A tyrosine on the target's first helix, able both to hydrogen-bond and to offer an aromatic face, marks the site considered here, amid hydrophobic side chains and several arginines. The target is a DinB-like domain-containing protein from candidate-phyla bacteria, and the design is a 68-residue minibinder. All structures and binding outcomes below are computed predictions, not measurements.

Target sequence: MIASARGFADYFDGVRRRTVGFFRAIPAERIDWAPKAGEYTCGDIVRHVTATERMFVGAVVDGRWQYGGHDRALAPTREAALADLDAVHAECGARLRALGDAALADTRPALEQGAAPVRAWRLLLAMVEHEVHHRSQLASYLTWMGLEAPDIFGLGVEDVERLTASTAGRTA

Starting binder: SEEIDEAKDAIAILVKKGEREAALKLLLELAKNNPDSDEVLYFGMDVLLEFGYSEEDFEEFFSFFENS

Co-folded model of the target and the binder:
């Protein structure tokens, strides 16, 4: 299991930094683009990731599942959606860092009614899985718009040299 | 540790080459030998998610960390 709530928060900062790289590749004028009517737009994806981070962290910290929605009006521009994503991430990160490490082994209600309770640390990993899923969805959108998606691992020789020289046992 | 760093580099090279089964075998061995390592847990999360491994692969990987 995950042994440190602060250690997880540091790891998730790295996951989010990679996600933001994909979201910044959305052209500002294409924020309402979708591949088909009824599908999430680019902006819907960003707002959805913001709302689900708050939802998963709320399930871990408060023991309750609440989804705030992803309506365009909440953050209608790329800049507004990215600013809200960053603000919610800072808020959720502070809540996780204040969480006692022992709470990670405790159970919380599952999202699905009638399902067995789930350990809090597994819910945090489910949040990572969900974010990477939507990051991959957006990568497909970028390709369909004729754009290049960022590399998944993003490592060249120079990046490997930098990471191996600066690693101190914390997430970079 | 140097052993963990070396294993991570080897696994990353294998997945970039498309050697998915060999990469998974090394990752599972790394997890088995380091069941208390959050570094190994997070590295495995990154590999399994970014390269699209199956739910069964995830559950096998997580099984090494359930008792820590």
């Amino acid at each position: 299991m995950i042994a440190s709530a602060r250690g997880f928060a540091d790891y998730f900062d790295g996951v989010r930094r990679r996600t933001v790289g994909f979201f910044r590749a959305i052209p500002a004028e294409r924020i309402d683009w979708a591949p088909k009517a009824g599908e999430y737009t680019c902006g819907d994806i960003v707002r959805h990731v913001t709302a689900t981070e708050r939802m998963f962290v709320g399930a871990v910290v408060d023991g309750r599942w609440q989804y705030g929605g992803h309506d365009r009006a909440l953050a209608p521009t790329r800049e507004a959606a990215l600013a809200d994503l960053d603000a919610v991430h800072a808020e959720c990160g502070a809540r996780l860092r204040a969480l006692g490490d022992a709470a990670l082994a405790d159970t919380r209600p599952a999202l699905e009614q009638g399902a067995a309770p789930v350990r809090a640390w597994r819910l945090l990993l489910a949040m990572v899985e969900h974010e990477v899923h939507h990051r991959s969805q957006l990568a497909s959108y970028l390709t369909w718009m004729g754009l290049e998606a960022p590399d998944i691992f993003g490592l060249g020789v120079e990046d490997v040299e930098r990471l191996t020289a600066s690693t101190a046992g914390r997430t970079a | 540790s140097e052993e963990i760093d070396e294993a991570k580099d080897a696994i990353a090279i294998l997945v970039k080459k498309g050697e998915r089964e060999a990469a998974l075998k090394l990752l599972l061995e790394l997890a088995k030998n380091n069941p208390d390592s959050d570094e190994v847990l997070y590295f495995g999360m990154d590999v399994l998610l970014e390269f699209g491994y199956s739910e069964e692969d995830f559950e096998e990987f997580f099984s090494f960390f359930e008792n820590s």

Each candidate is compared with the template, the best design so far. Mutated residues belong to the binder, and the partners they contact belong to the target.

The first candidate has threonine in place of Asp38, glutamate in place of Asp46 and leucine in place of Phe51, all in helix 3. Asp38 grazes Met1, Asp46 hydrogen-bonds to Tyr11 and pairs with Arg18, and Phe51 rests against Phe153. The modelled interface deteriorates sharply. No reliable binding mode emerges, so the mutations' effects cannot be separated.

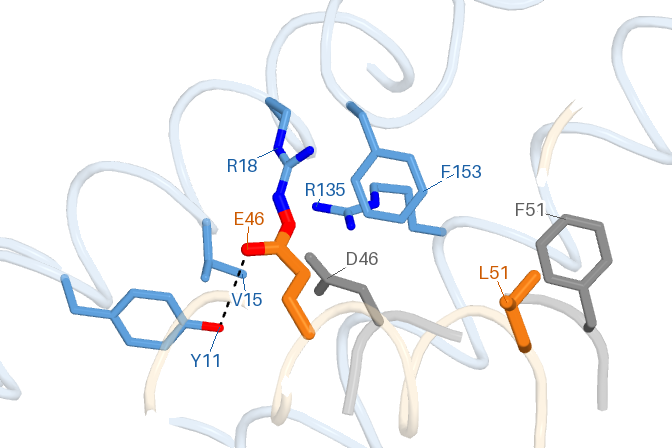
Glutamate in place of Asp46 and leucine in place of Phe51 near Tyr11, Arg18 and Phe153, with old side chains gray, new ones orange and target residues blue. Each close-up shows one of several predicted models, with close polar atoms joined by dashes; some don't hold up in repeat predictions, and the text doesn't count them.

The next carries glutamine in place of Asp46 and tyrosine in place of Leu49, which lies against Val128, Glu129 and Val132. This is predicted to destabilize the complex greatly, leaving its arrangement uncertain. Glutamine lacks the charge to pair with Arg18, and tyrosine may be too bulky.

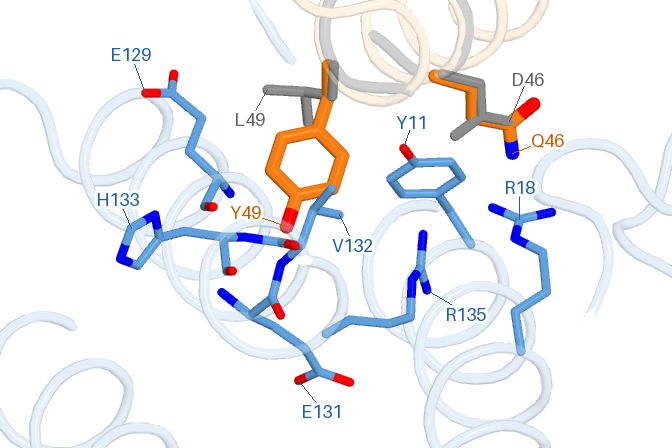
Glutamine in place of Asp46 and tyrosine in place of Leu49, overlaid on the template's pose, near Tyr11, Arg18 and Val132.

Glutamate in place of Asp46 returns, with valine in place of Glu50 and leucine in place of Glu66. Glu50 pairs with Arg135 and contacts Ile152, while Glu66, in helix 4, skims Met1 and Arg122. The modelled interface deteriorates severely. The binder cannot be placed reliably, perhaps because acidic groups are removed or displaced near arginines.

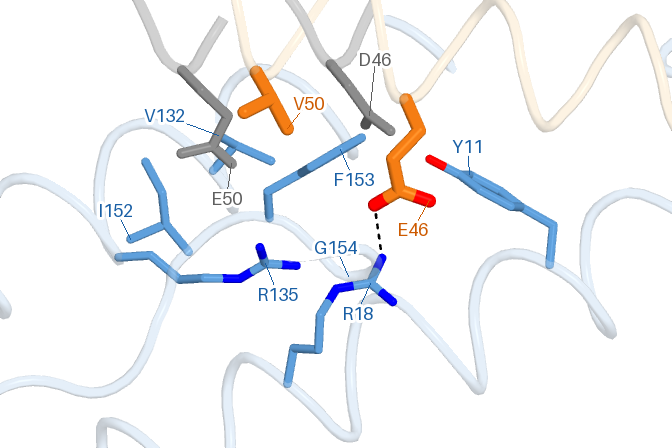
Valine in place of Glu50 and glutamate in place of Asp46, near Tyr11, Arg18 and Arg135.

Another candidate combines histidine in place of Lys16, methionine in place of Glu59 and alanine in place of Phe62. Lys16, in helix 1, brushes Leu155; in helix 4, Glu59 pairs with Arg122 and Phe62 covers Leu125. The set is predicted to destabilize the complex. The binder shifts, and although His16 hydrogen-bonds to the Leu155 backbone, Met59 and Ala62 only graze Arg122. The lost salt bridge and hydrophobic cover probably outweigh the new bond.

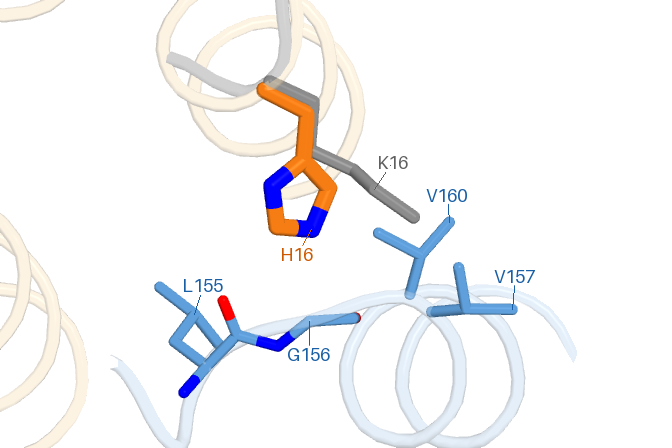
Histidine in place of Lys16 near Leu155 and Val157, with the old binder overlaid on the new pose.

Phenylalanine in place of Tyr42 is tested alone. This helix 3 tyrosine contacts Ile2, Phe8 and Tyr11 and hydrogen-bonds to the Phe8 backbone. The modelled interface improves greatly, and the candidate becomes the template. Phe42 keeps the ring contacts and adds Gly7, while Asp38 now meets Ile2 and Ala3 and hydrogen-bonds to the Ser4 backbone. Without the hydroxyl, the ring apparently settles better into this largely nonpolar spot.

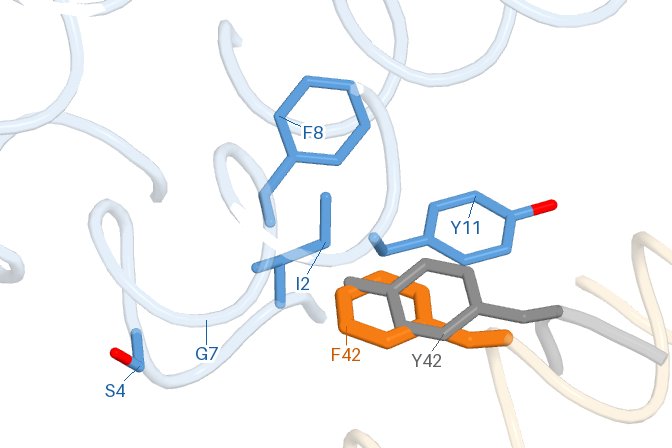
Phenylalanine in place of Tyr42, among Ile2, Gly7, Phe8 and Tyr11.

The following candidate has aspartate in place of Glu50, tryptophan in place of Phe58 and valine in place of Phe62. In the current template Glu50 pairs with Arg18, Phe58 makes no lasting contact, and Phe62 touches Arg122 and Leu125. The combination is predicted to stabilize the complex, and all three mutations are kept. Asp50 bridges Arg18 and Arg135 and contacts Phe153, Trp58 reaches Leu125, and Val62 adds Trp121. Better charge pairing or redistributed hydrophobic bulk could account for the gain.

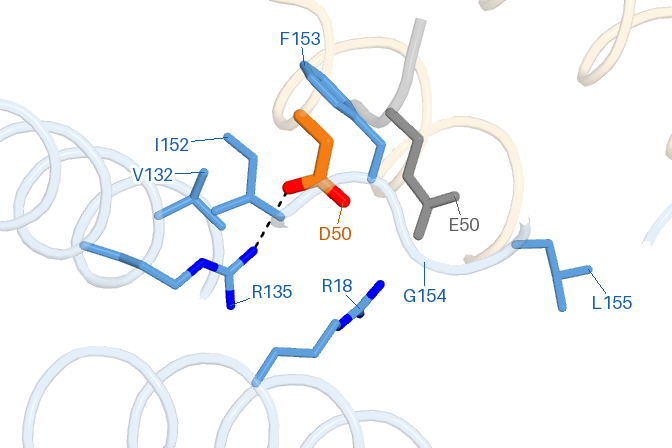
Aspartate in place of Glu50, near Arg18, Arg135 and Phe153.

Next come asparagine in place of Asp38 and arginine in place of Glu66. Asp38 hydrogen-bonds to the backbone of Ala3 and Ser4, and Glu66 now lies against Trp121 and pairs with Arg122. A steep deterioration of the modelled interface follows, with no dependable binding mode. Asparagine may accept backbone hydrogen bonds less well, and arginine would face a like charge.

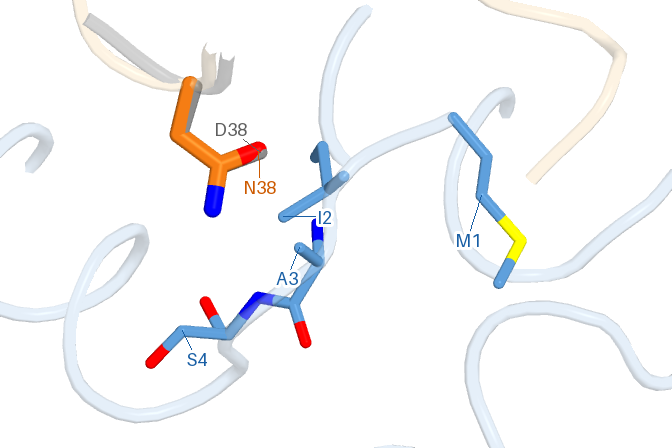
Asparagine in place of Asp38, overlaid on the template's pose, beside Ala3 and Ser4.

A further candidate has phenylalanine in place of Asp46, tyrosine in place of Phe51 and valine in place of Phe65. The original residues engage Tyr11, Phe153 and the Met1 backbone, respectively. Together these are predicted to destabilize the complex severely. The binder's position is unresolved, though a ring at 46 cannot reproduce aspartate's hydrogen bond.

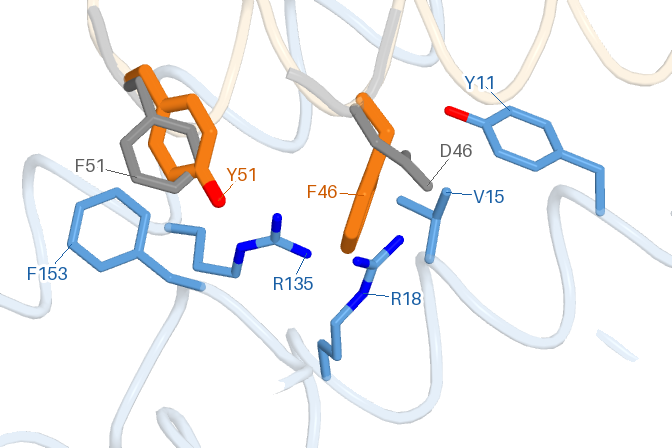
Phenylalanine in place of Asp46 and tyrosine in place of Phe51, overlaid on the template's pose, near Tyr11 and Phe153.

Charges change with glutamate in place of Lys16, arginine in place of Glu59 and glutamate in place of Ser68. Lys16 skims the loop around Phe153, Glu59 pairs with Arg122, and the terminal Ser68 grazes Met1. The modelled interface deteriorates. Glu68 gains a salt bridge to Arg119, but Glu16 only brushes Phe153 and Arg59 has no stable partner. Losing the Arg122 pairing is again a plausible cost.

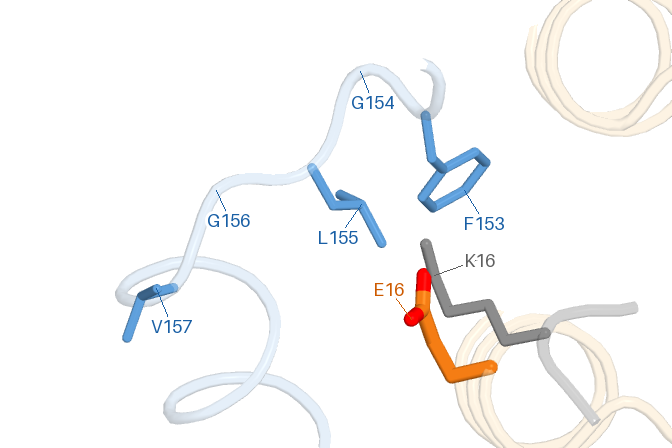
Glutamate in place of Lys16, beside the loop from Phe153 to Val157.

Isoleucine in place of Phe42 is then paired with tyrosine in place of Phe51. The two rings contact the Phe8 and Tyr11 patch and Phe153, respectively. The pair is predicted to destabilize the complex greatly, and no convincing arrangement is found. Isoleucine may fill the flat ring's space poorly, or the added hydroxyl at 51 may be unwelcome.

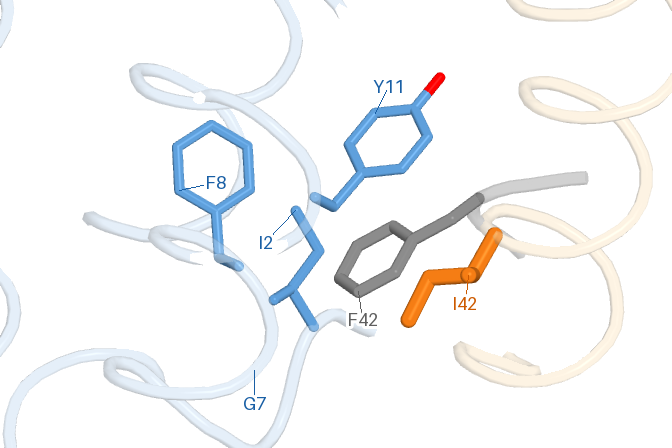
Isoleucine in place of Phe42, among Ile2, Gly7, Phe8 and Tyr11.

Another set brings glutamate in place of Asp38, isoleucine in place of Met45 and arginine in place of Glu66. Asp38 holds the target's N-terminal backbone, Met45 contacts Leu125 and Val128, and Glu66 pairs with Arg122. Here the modelled interface deteriorates drastically, leaving no trustworthy contacts. Altered reach, a branched side chain and charge repulsion could each contribute.

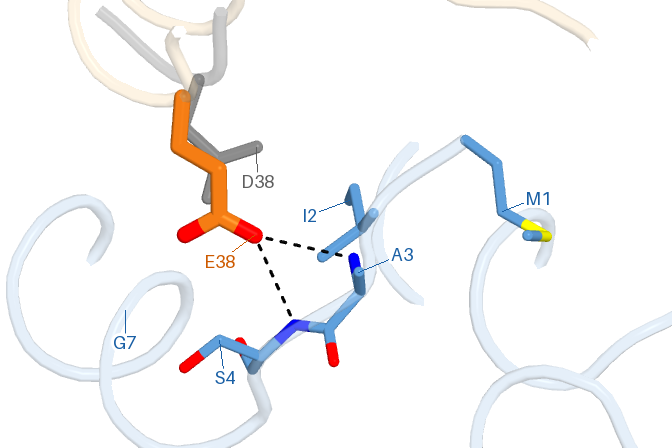
Glutamate in place of Asp38, near Ile2, Ala3 and Ser4.

Asparagine in place of Asp38 is also tested with valine in place of Asp46. These aspartates hydrogen-bond to the N-terminal backbone and to Tyr11, respectively. Their replacement is predicted to destabilize the complex heavily. No binding mode is established, plausibly because both polar anchors are disturbed.

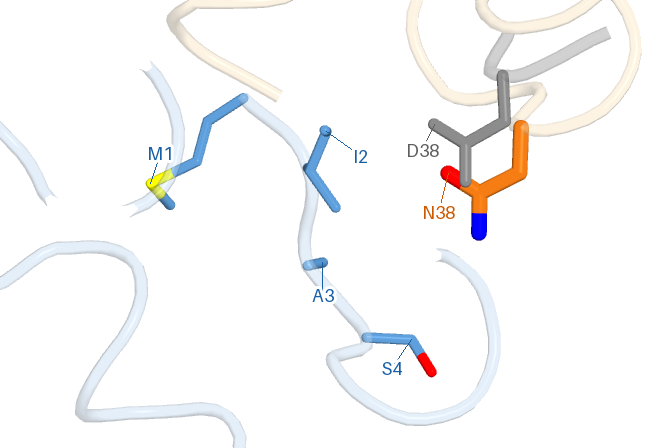
Asparagine in place of Asp38, with Met1 through Ser4.

In helix 4, leucine in place of Trp58 accompanies aspartate in place of Glu66. Trp58 touches Leu125, and Glu66 contacts Trp121 and Arg122. The modelled interface improves, making this the template. Leu58 lies against Glu129, and Asp66 keeps the Arg122 salt bridge while its backbone hydrogen-bonds to Arg119. Elsewhere, the binder's Asp9 reaches Leu163, although its Glu55 approaches the like-charged Glu129. The smaller side chains may let the helix sit closer, but neither is tested alone.

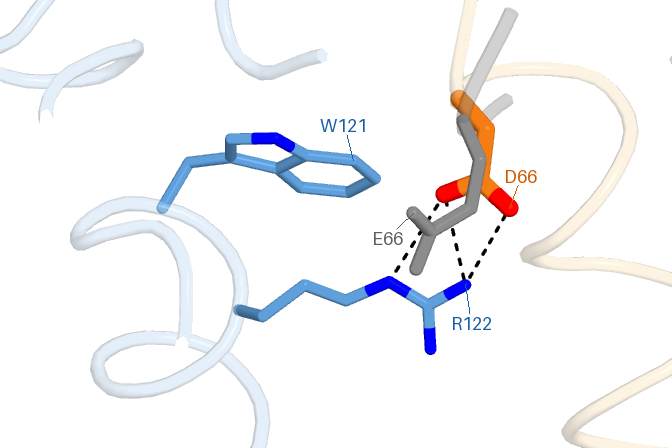
Aspartate in place of Glu66, beside Trp121 and Arg122.

Lysine in place of Asp66, the partner of Arg119 and Arg122, is a single mutation. It is predicted to destabilize the complex. The salt bridge disappears and the binder's tail rearranges: Lys66 takes over the Met1 backbone bond from Phe65, Ser68 loses its own, and Asn67 engages Met1, Arg119 and Trp121. These contacts apparently cannot replace an acid facing Arg122.

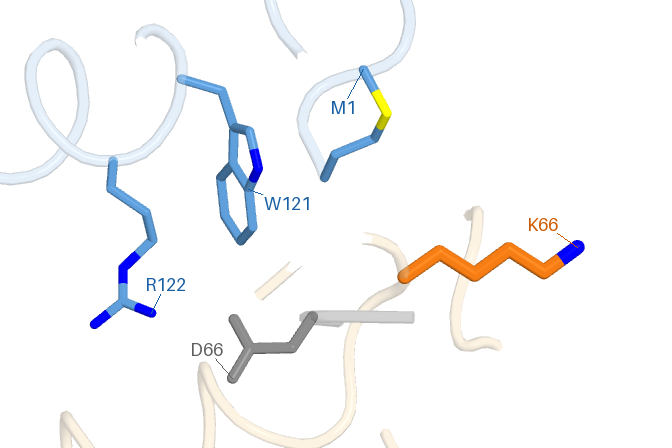
Lysine in place of Asp66, with Met1, Trp121 and Arg122.

The next candidate has tryptophan in place of Asp9, leucine in place of Phe65 and tyrosine in place of Ser68. Asp9, in helix 1, touches Leu163, while the other two hydrogen-bond to the Met1 backbone. The modelled interface deteriorates sharply. Trp9 adds Val160, Leu65 keeps its backbone bond, and Tyr68 loses the Met1 bond and merely grazes Arg119. These modest changes do not explain so large a decline.

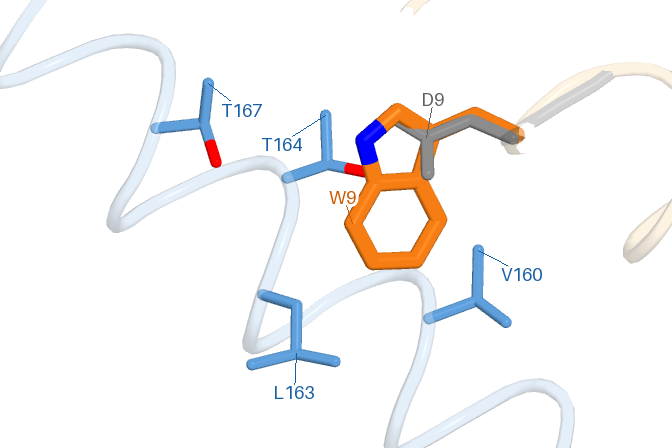
Tryptophan in place of Asp9 near Val160 and Leu163, with the old binder overlaid on the new pose.

Alanine in place of Lys16 is combined with tyrosine in place of Leu49. Lys16 now hydrogen-bonds to the backbone of Phe153 and Leu155, and Leu49 contacts Val128, Glu129 and Val132. The prediction is a strongly destabilized complex. Ala16 touches Val160 without hydrogen bonding, and Tyr49 loses Val128. The binder's Asp9 leaves Leu163, and its Asp50 leaves Arg135 and Ile152. Tyrosine may wedge the surfaces apart, though the missing lysine could matter as much.

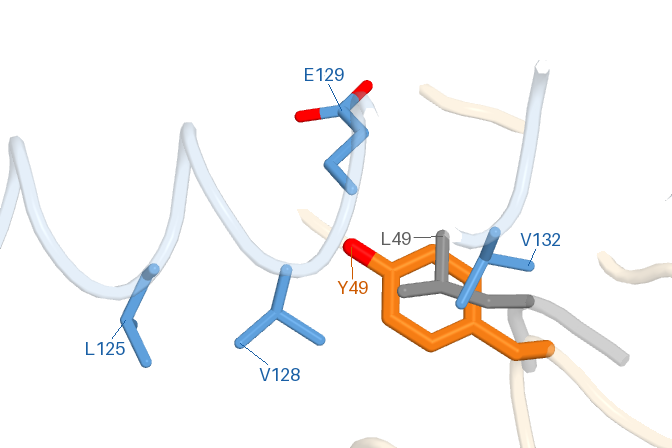
Tyrosine in place of Leu49, near Leu125, Val128, Glu129 and Val132.

The best design overall carries phenylalanine in place of Tyr42, aspartate in place of Glu50, leucine in place of Phe58, valine in place of Phe62 and aspartate in place of Glu66. Its interface is confidently modelled and greatly improved over the start.

Final binder: SEEIDEAKDAIAILVKKGEREAALKLLLELAKNNPDSDEVLFFGMDVLLDFGYSEEDLEEFVSFFDNS

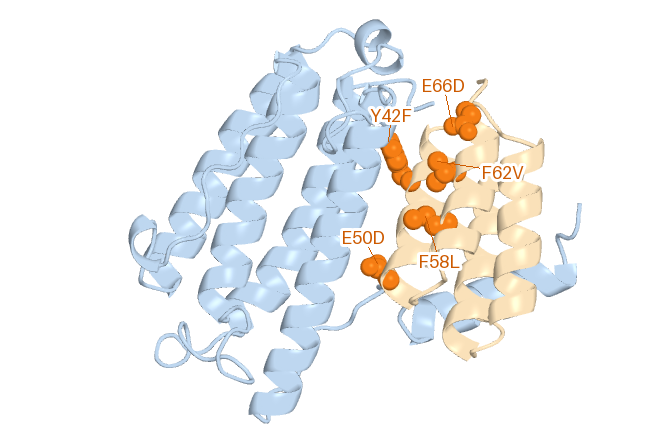
The final complex, with the target pale blue, the binder pale orange and side chains that differ from the start as orange spheres.

Against this target, the predictions favor a hydrophobic core on binder helix 3: phenylalanine at 42 against Phe8 and Tyr11, Met45 and Leu49 along the target helix from Leu125 to Val132, and Phe51 against Phe153. Helix 4 is best served by modest aliphatic residues at 58 and 62. Around this core they favor acids, with Asp38 at the target's N-terminal backbone, Asp46 at Tyr11 and Arg18, Asp50 at Arg135, and Glu59 and Asp66 at Arg122. Lys16 supplies hydrogen bonds to the Phe153 loop.

The predictions disfavor a hydroxyl on the ring at 42 and a positive charge at 66, the two conclusions supported by single mutations. Replacing Asp38, Asp46, Phe51 or Glu59, or putting tyrosine at 49, also appears best avoided, although these changes occur only in combinations.